The starting design is a 69-residue minibinder whose two helices, joined by a loop, lie along the helices of its target, the plasmid mobilization relaxosome protein MobC from Tyzzerella sp. An114.

Target sequence: MVNGRKRKSQIHFRVSEYERSIIIEKMNEVGILNMGTFLRKMALEGYIIHIDLSDIRELLRLLRRVSNNLNQFTKRAHETGNIYIDDINYLNTQFKILCKNSNDILIRLSSL

Starting binder sequence: RSPLTEARIAAVKRLKGQNKANQDLLDKIAANVGKESYEKRLKELEELQKRMAELEKMYEKLIEMVKAQ

Predicted complex (target, then binder):
Amino acid sequence: MVNGRKRKSQIHFRVSEYERSIIIEKMNEVGILNMGTFLRKMALEGYIIHIDLSDIRELLRLLRRVSNNLNQFTKRAHETGNIYIDDINYLNTQFKILCKNSNDILIRLSSL
Amino acid sequence: RSPLTEARIAAVKRLKGQNKANQDLLDKIAANVGKESYEKRLKELEELQKRMAELEKMYEKLIEMVKAQ
């Protein structure tokens, strides 16, 4: 028997022209020429990246804390006629942490 | 791609831009405390308050988009 086929089941699905081009690009990056081989490897050995809603909700909690502190510092500025560098430095530090953490999550959300 | 996926990607792009703009404004405020008019710095703080409120809304919308997917 010429056809000693190891795989007897078939999966059929459609892709857009854009999706097809991206699949081929990824195959070329790893040097895999057979689409069946590539797709099986991705499906069997890959994993689905999952963004937990708790990650995004934690970012929102941090943002609300920073926003509340900003409101308090702005009120203090109004009441005293002065803006305190320590208040601004605190905000700047907290917002940088927020932006760093948010960027990681936003990059993953763009890639899904 | 689905319309929901396109909306999510657009929301992500807006959030990244808003984060950058807010960081730049806060860096500017920090660099100029004590060097320039108090009224100018106060006005910048009030602008940042408005931007932070908008940013909160954008994150809330992003959460709803992710829940829908």

All structures and effects here come from a predictive model and its scoring of the interface, and none is confirmed by experiment. Each variant is built on the current lead, the best design up to that point, and compared with it.

## Variant 1: V12I

Q: Binder V12, in the first helix, rests against target L106 and L109. What does the slightly larger side chain of V12I do?

A: The score is essentially unchanged, and the starting design remains the current lead. I12 meets the same leucines, so the added carbon appears to find nothing new to cover.

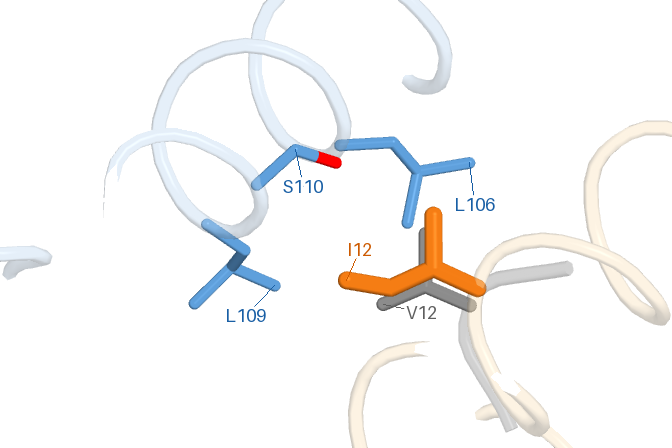
V12I is shown with the old side chain in gray, the new one in orange, and target L106, L109 and S110 in blue. In every panel, a dashed line is a polar contact in that particular model; the text goes by what most predictions agree on, which may be fewer bonds.

## Variant 2: L42H

Q: In the second helix, binder L42 leans on target H78. How does the more polar L42H fare?

A: The predicted effect is neutral, and L42 stays. The histidine contacts target T74, A77 and H78 and hydrogen-bonds to the T74 backbone. However, binder E46 loses its hydrogen bond to H78, so gains and losses may cancel.

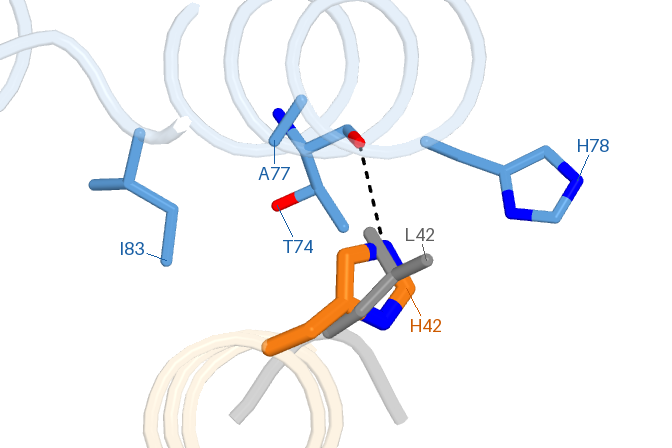
L42H is shown beside target T74, A77, H78 and I83.

## Variant 3: A30Q

Q: Binder A30, in the first helix, only grazes target I85, I88, N89 and N92. What follows from A30Q?

A: This variant is superior by the score and becomes the current lead. Q30 lies against target I88 and N92 and hydrogen-bonds to N89 and N92. Glutamine probably suits this mixed patch because its carbon stem reaches the isoleucine while its amide pairs with the asparagines.

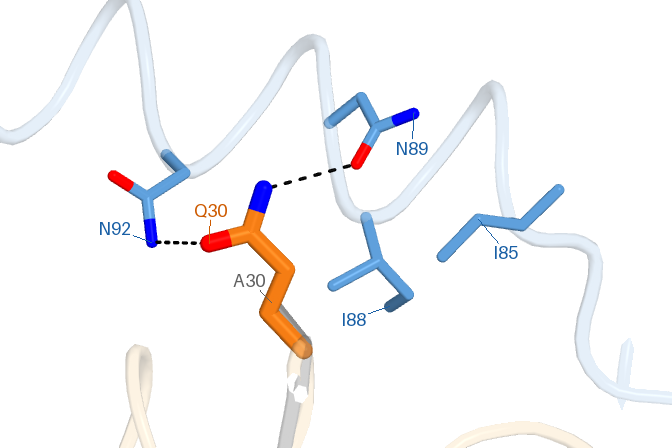
A30Q is shown with target I85, I88, N89 and N92.

## Variant 4: L15D

Q: Binder L15, in the first helix, touches target L106. What happens when L15D puts a charge there?

A: The predicted effect is negative. D15 has no consistent target contact, and binder R8 and N19 lose hydrogen bonds to the target, although binder K13 and K16 gain contacts. A short carboxylate is likely a poor replacement for the fit of one leucine against another.

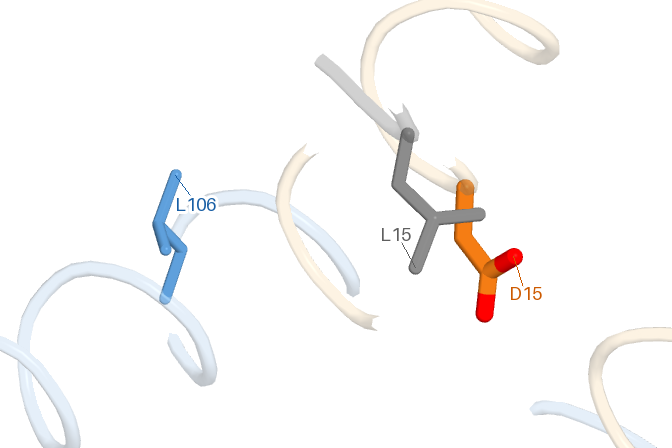
L15D is shown near target L106.

## Variant 5: L48Q+Q49T

Q: In the second helix, binder L48 and Q49 both touch target L70, and Q49 also meets T74 and hydrogen-bonds to N71. How does L48Q+Q49T compare?

A: The pair is inferior by the score. Q48 still reaches target L70, but the shorter T49 hardly engages the target, and the bond to N71 is gone. Either that loss or the added polarity beside L70 could be responsible, since neither substitution is tested alone.

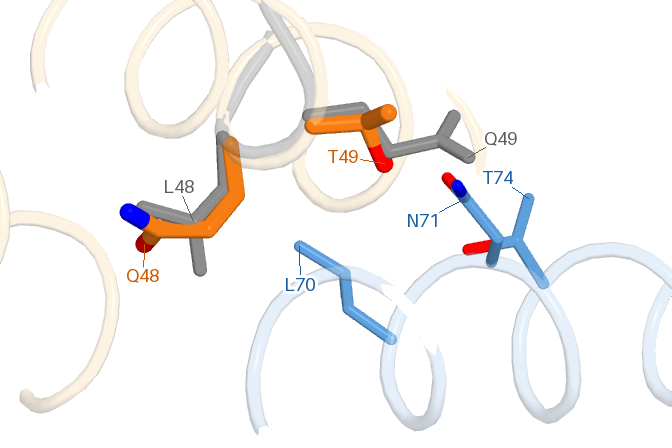
L48Q+Q49T is shown with target L70, N71 and T74.

## Variant 6: R8F

Q: Binder R8, early in the first helix, hydrogen-bonds to the backbone of target L109 and L112 and rests against L112. What does R8F do?

A: The predicted effect is strongly negative. F8 finds target I51 and L109, but its ring cannot donate hydrogen bonds, and binder L15, L45 and L62 lose hydrophobic contacts. Arginine plausibly anchors the end of the target's last helix, where backbone carbonyls would lack partners.

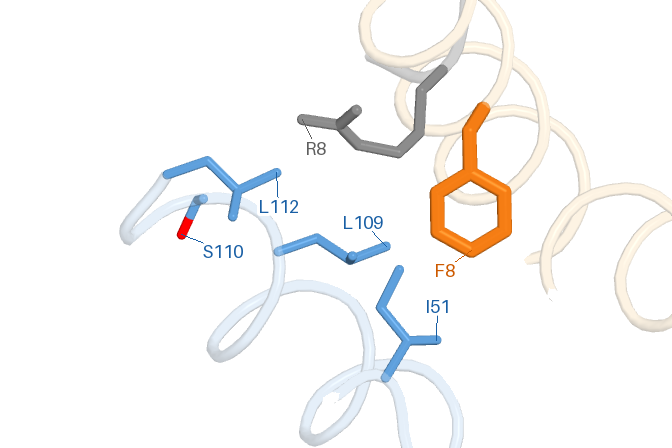
R8F is shown among target I51, L109, S110 and L112.

## Variant 7: Y59K

Q: Binder Y59, in the second helix, sits against target L59 and L63 and hydrogen-bonds to S102. What comes of Y59K?

A: The variant is far inferior by the score. The model cannot place the binder reliably, so there are no new contacts to interpret. One inference is that this leucine-lined site needs the broad ring and tolerates a flexible, charged chain poorly.

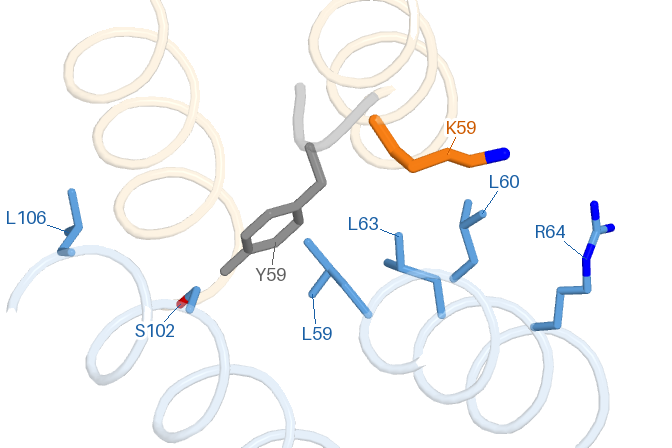
Y59K is shown with nearby target residues, including L59, L63 and S102.

## Variant 8: M52R

Q: Midway along the second helix, binder M52 contacts target V66, S67 and F95. How is M52R received?

A: Its predicted effect is negative. R52 touches target L63, V66 and S67 but not F95, which also loses its contact with binder Q23. Placing a charge in this largely nonpolar site is the likely cost.

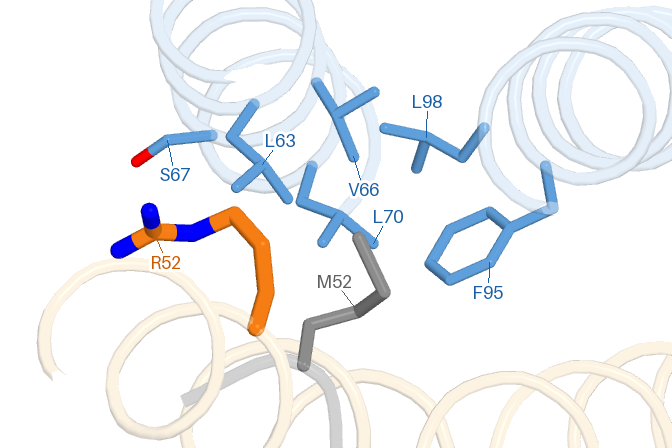
M52R is shown with target residues including L63, V66, S67 and F95.

## Variant 9: L26V

Q: Binder L26, in the first helix, lies against target L91, N92 and F95. Does shortening it with L26V matter?

A: By the score, the two designs are about level, so L26 stays. V26 keeps target N92 and F95 but gives up L91, while binder L48 gains a contact with F95 and binder Q23 loses one. The interface seems able to adjust around a smaller hydrophobic residue.

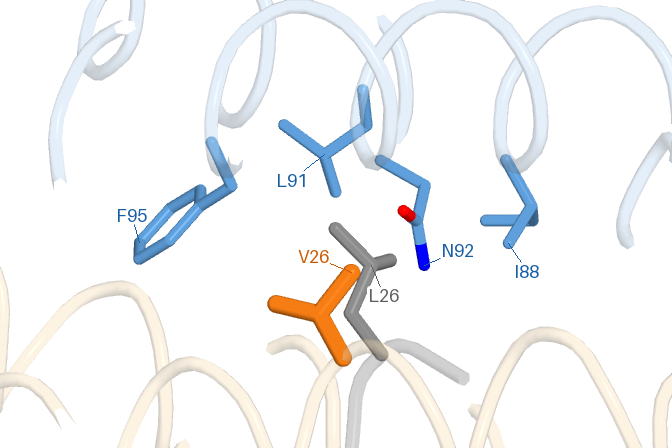
L26V is shown with target I88, L91, N92 and F95.

## Variant 10: L45F

Q: Binder L45, in the second helix, touches target I83 and I88. What does the larger ring of L45F bring?

A: The result is inferior by the score. F45 keeps both isoleucines and adds target L70, but binder V33 and R41 lose contact with I83. The ring may gain its reach by disturbing its neighbors' fit against that target loop.

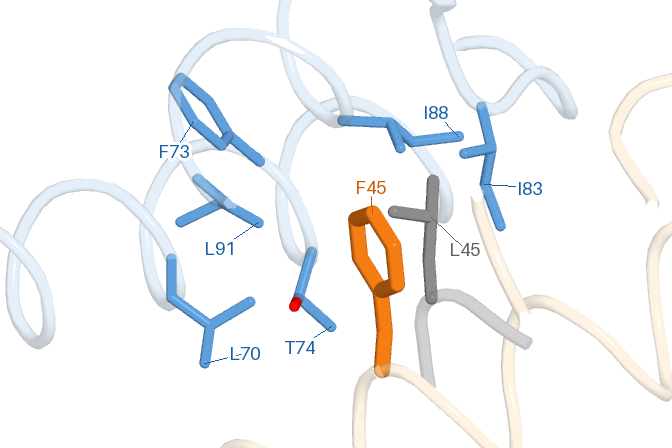
L45F is shown with target residues including L70, I83 and I88.

## Variant 11: K67Y

Q: Near the binder's C-terminus, K67 touches target L53 and sits close to R57, another positive charge. What is the effect of K67Y?

A: The predicted effect is negligible, and K67 stays. Y67 keeps target L53 and replaces the like-charge pairing with a hydrogen bond to R57. These contacts look more favorable and do not explain the lack of improvement.

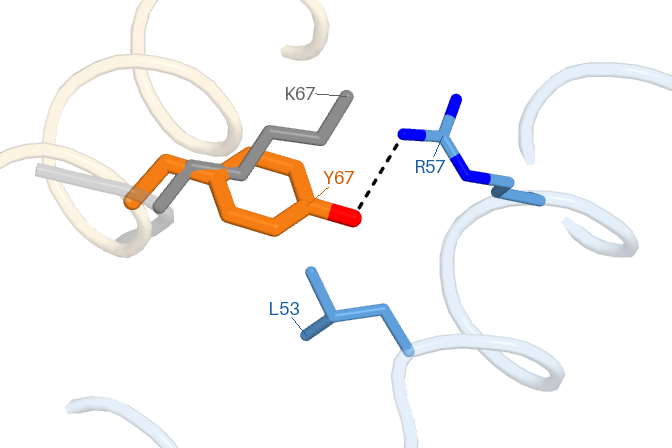
K67Y is shown beside target L53 and R57.

## Variant 12: R8V+E46V

Q: Binder R8 hydrogen-bonds to the backbone of target L109 and L112, and binder E46, in the second helix, to target H78. How does R8V+E46V fare?

A: Together they have a negative predicted effect. V8 only brushes target I51, and V46 scarcely reaches T74 and H78. Valine's side chain can form none of the lost hydrogen bonds. R8F suggests that removing the arginine contributes, but each substitution's share is unknown.

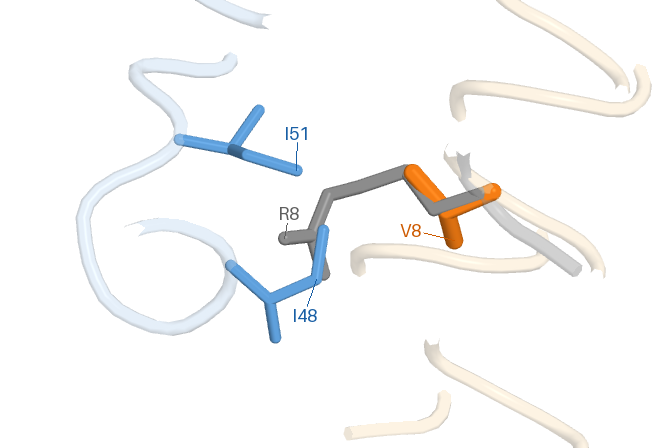
R8V is shown near target I48 and I51, with the old binder laid onto the new pose.

## Variant 13: N22M

Q: Binder N22, in the first helix, rests against target F95. What does the nonpolar substitution N22M change?

A: The score hardly moves, and N22 is retained. M22 touches the same ring and finds no further partner, which suggests that either side chain serves here.

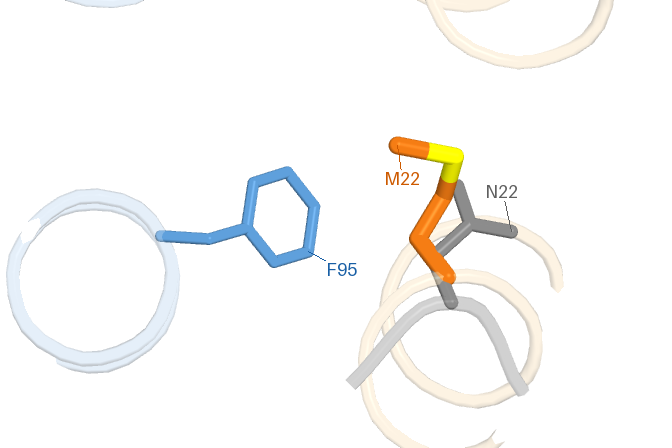
N22M is shown next to target F95.

## Variant 14: L15F

Q: Binder L15 contacts target L106. What happens with L15F, which keeps the position hydrophobic but enlarges it?

A: This design is inferior by the score. F15 makes no lasting target contact, and binder R8 loses its bond to the backbone of target L112. With both aspartate and phenylalanine disfavored, leucine's size and shape probably matter alongside its hydrophobicity.

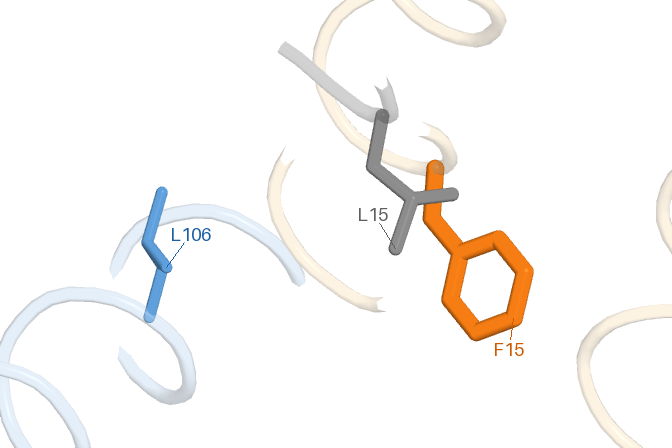
L15F is shown near target L106.

## Variant 15: I9Q+M52F

Q: Binder I9, in the first helix, only skims target S110, while binder M52 meets target V66, S67 and F95. What does I9Q+M52F do?

A: The predicted effect is positive, and both substitutions join A30Q in the current lead. Q9 rests against target S110 and hydrogen-bonds to its backbone. F52 keeps methionine's partners and adds target L70. A new polar anchor and a better-filled nonpolar site are both plausible causes, and neither can be credited alone.

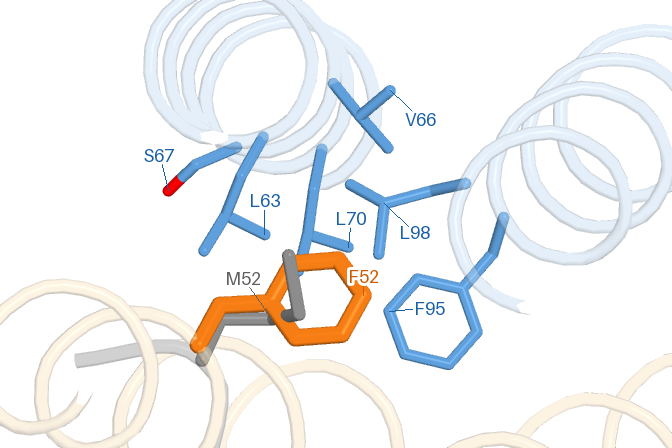
M52F is shown with target residues including V66, S67, L70 and F95.

## Variant 16: T5L+K67Y

Q: Binder T5, early in the first helix, has no regular target partner, and binder K67 touches target L53 near R57. How does T5L+K67Y compare?

A: It roughly ties with the current lead by the score and is not carried forward. L5 only grazes target S110 and L112, while Y67 contacts L53 and R57 and again hydrogen-bonds to R57. Both positions may be too peripheral to matter much.

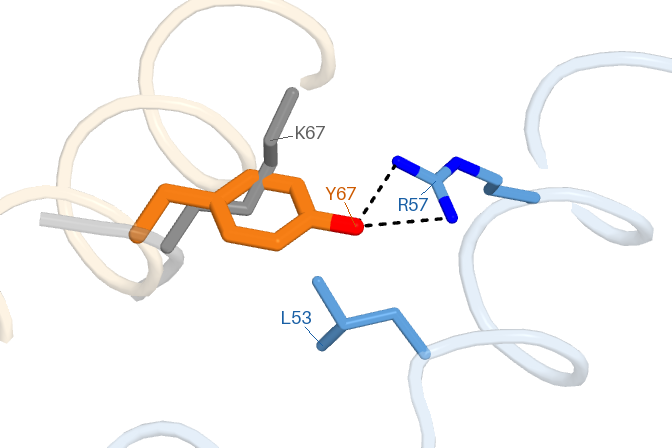
K67Y is shown with target L53 and R57.

## Variant 17: L26Y

Q: Binder L26 sits against target L91, N92 and F95. What results from L26Y?

A: The predicted effect is negative. Y26 keeps those partners, adds target I88 and hydrogen-bonds to the backbone of I88 and N92, so its own contacts do not explain the decline. Its bulk may shift the first helix: binder R8 loses its bond to target L109 and binder N19 leaves target C99, although binder Q9 gains hydrogen bonds.

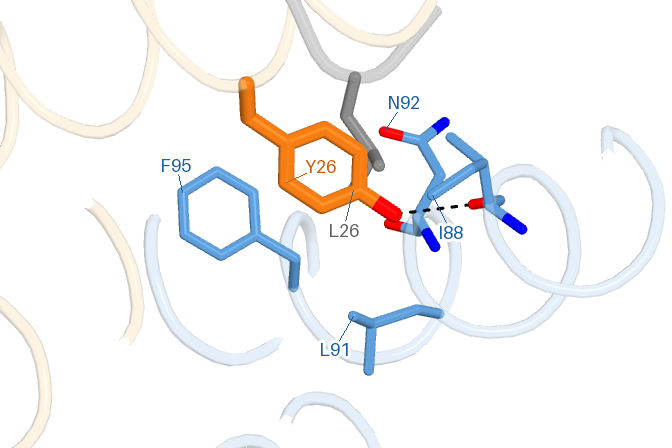
L26Y is shown with target I88, L91, N92 and F95.

## What the predictions favor

The best design is A30Q+I9Q+M52F. It is far superior to the starting design by the score, and its interface is predicted with confidence.

Final binder sequence: RSPLTEARQAAVKRLKGQNKANQDLLDKIQANVGKESYEKRLKELEELQKRFAELEKMYEKLIEMVKAQ

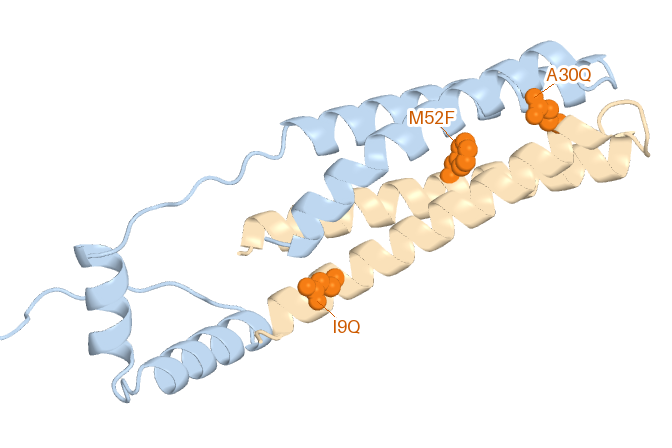
The whole final complex is shown with the target in pale blue, the binder in pale orange, and the side chains changed by I9Q, A30Q and M52F as orange spheres.

Against this target, the predictions favor a closely fitted hydrophobic face with polar anchors around it. The binder positions most sensitive to the substitutions tried are R8, which hydrogen-bonds to the target's C-terminal backbone, and Y59, whose ring lies against target I56, L59 and L63 in the final design. Glutamine is favored at binder position 30, where it reaches target N89 and N92. Binder Q9 and F52 are favored as a pair, with the amide at target S110 and the ring among V66, L70 and F95.

Elsewhere on the binder, the predictions favor leucine at 15 and 45, a modest aliphatic side chain at 26, and keeping L48 and Q49 together. Positions 5, 12, 22, 42 and 67 tolerate the substitutions tried without benefit. The changes to avoid are removing R8, placing a charge at 15, 52 or 59, and putting an aromatic ring at 15, 26 or 45, even where it adds contacts.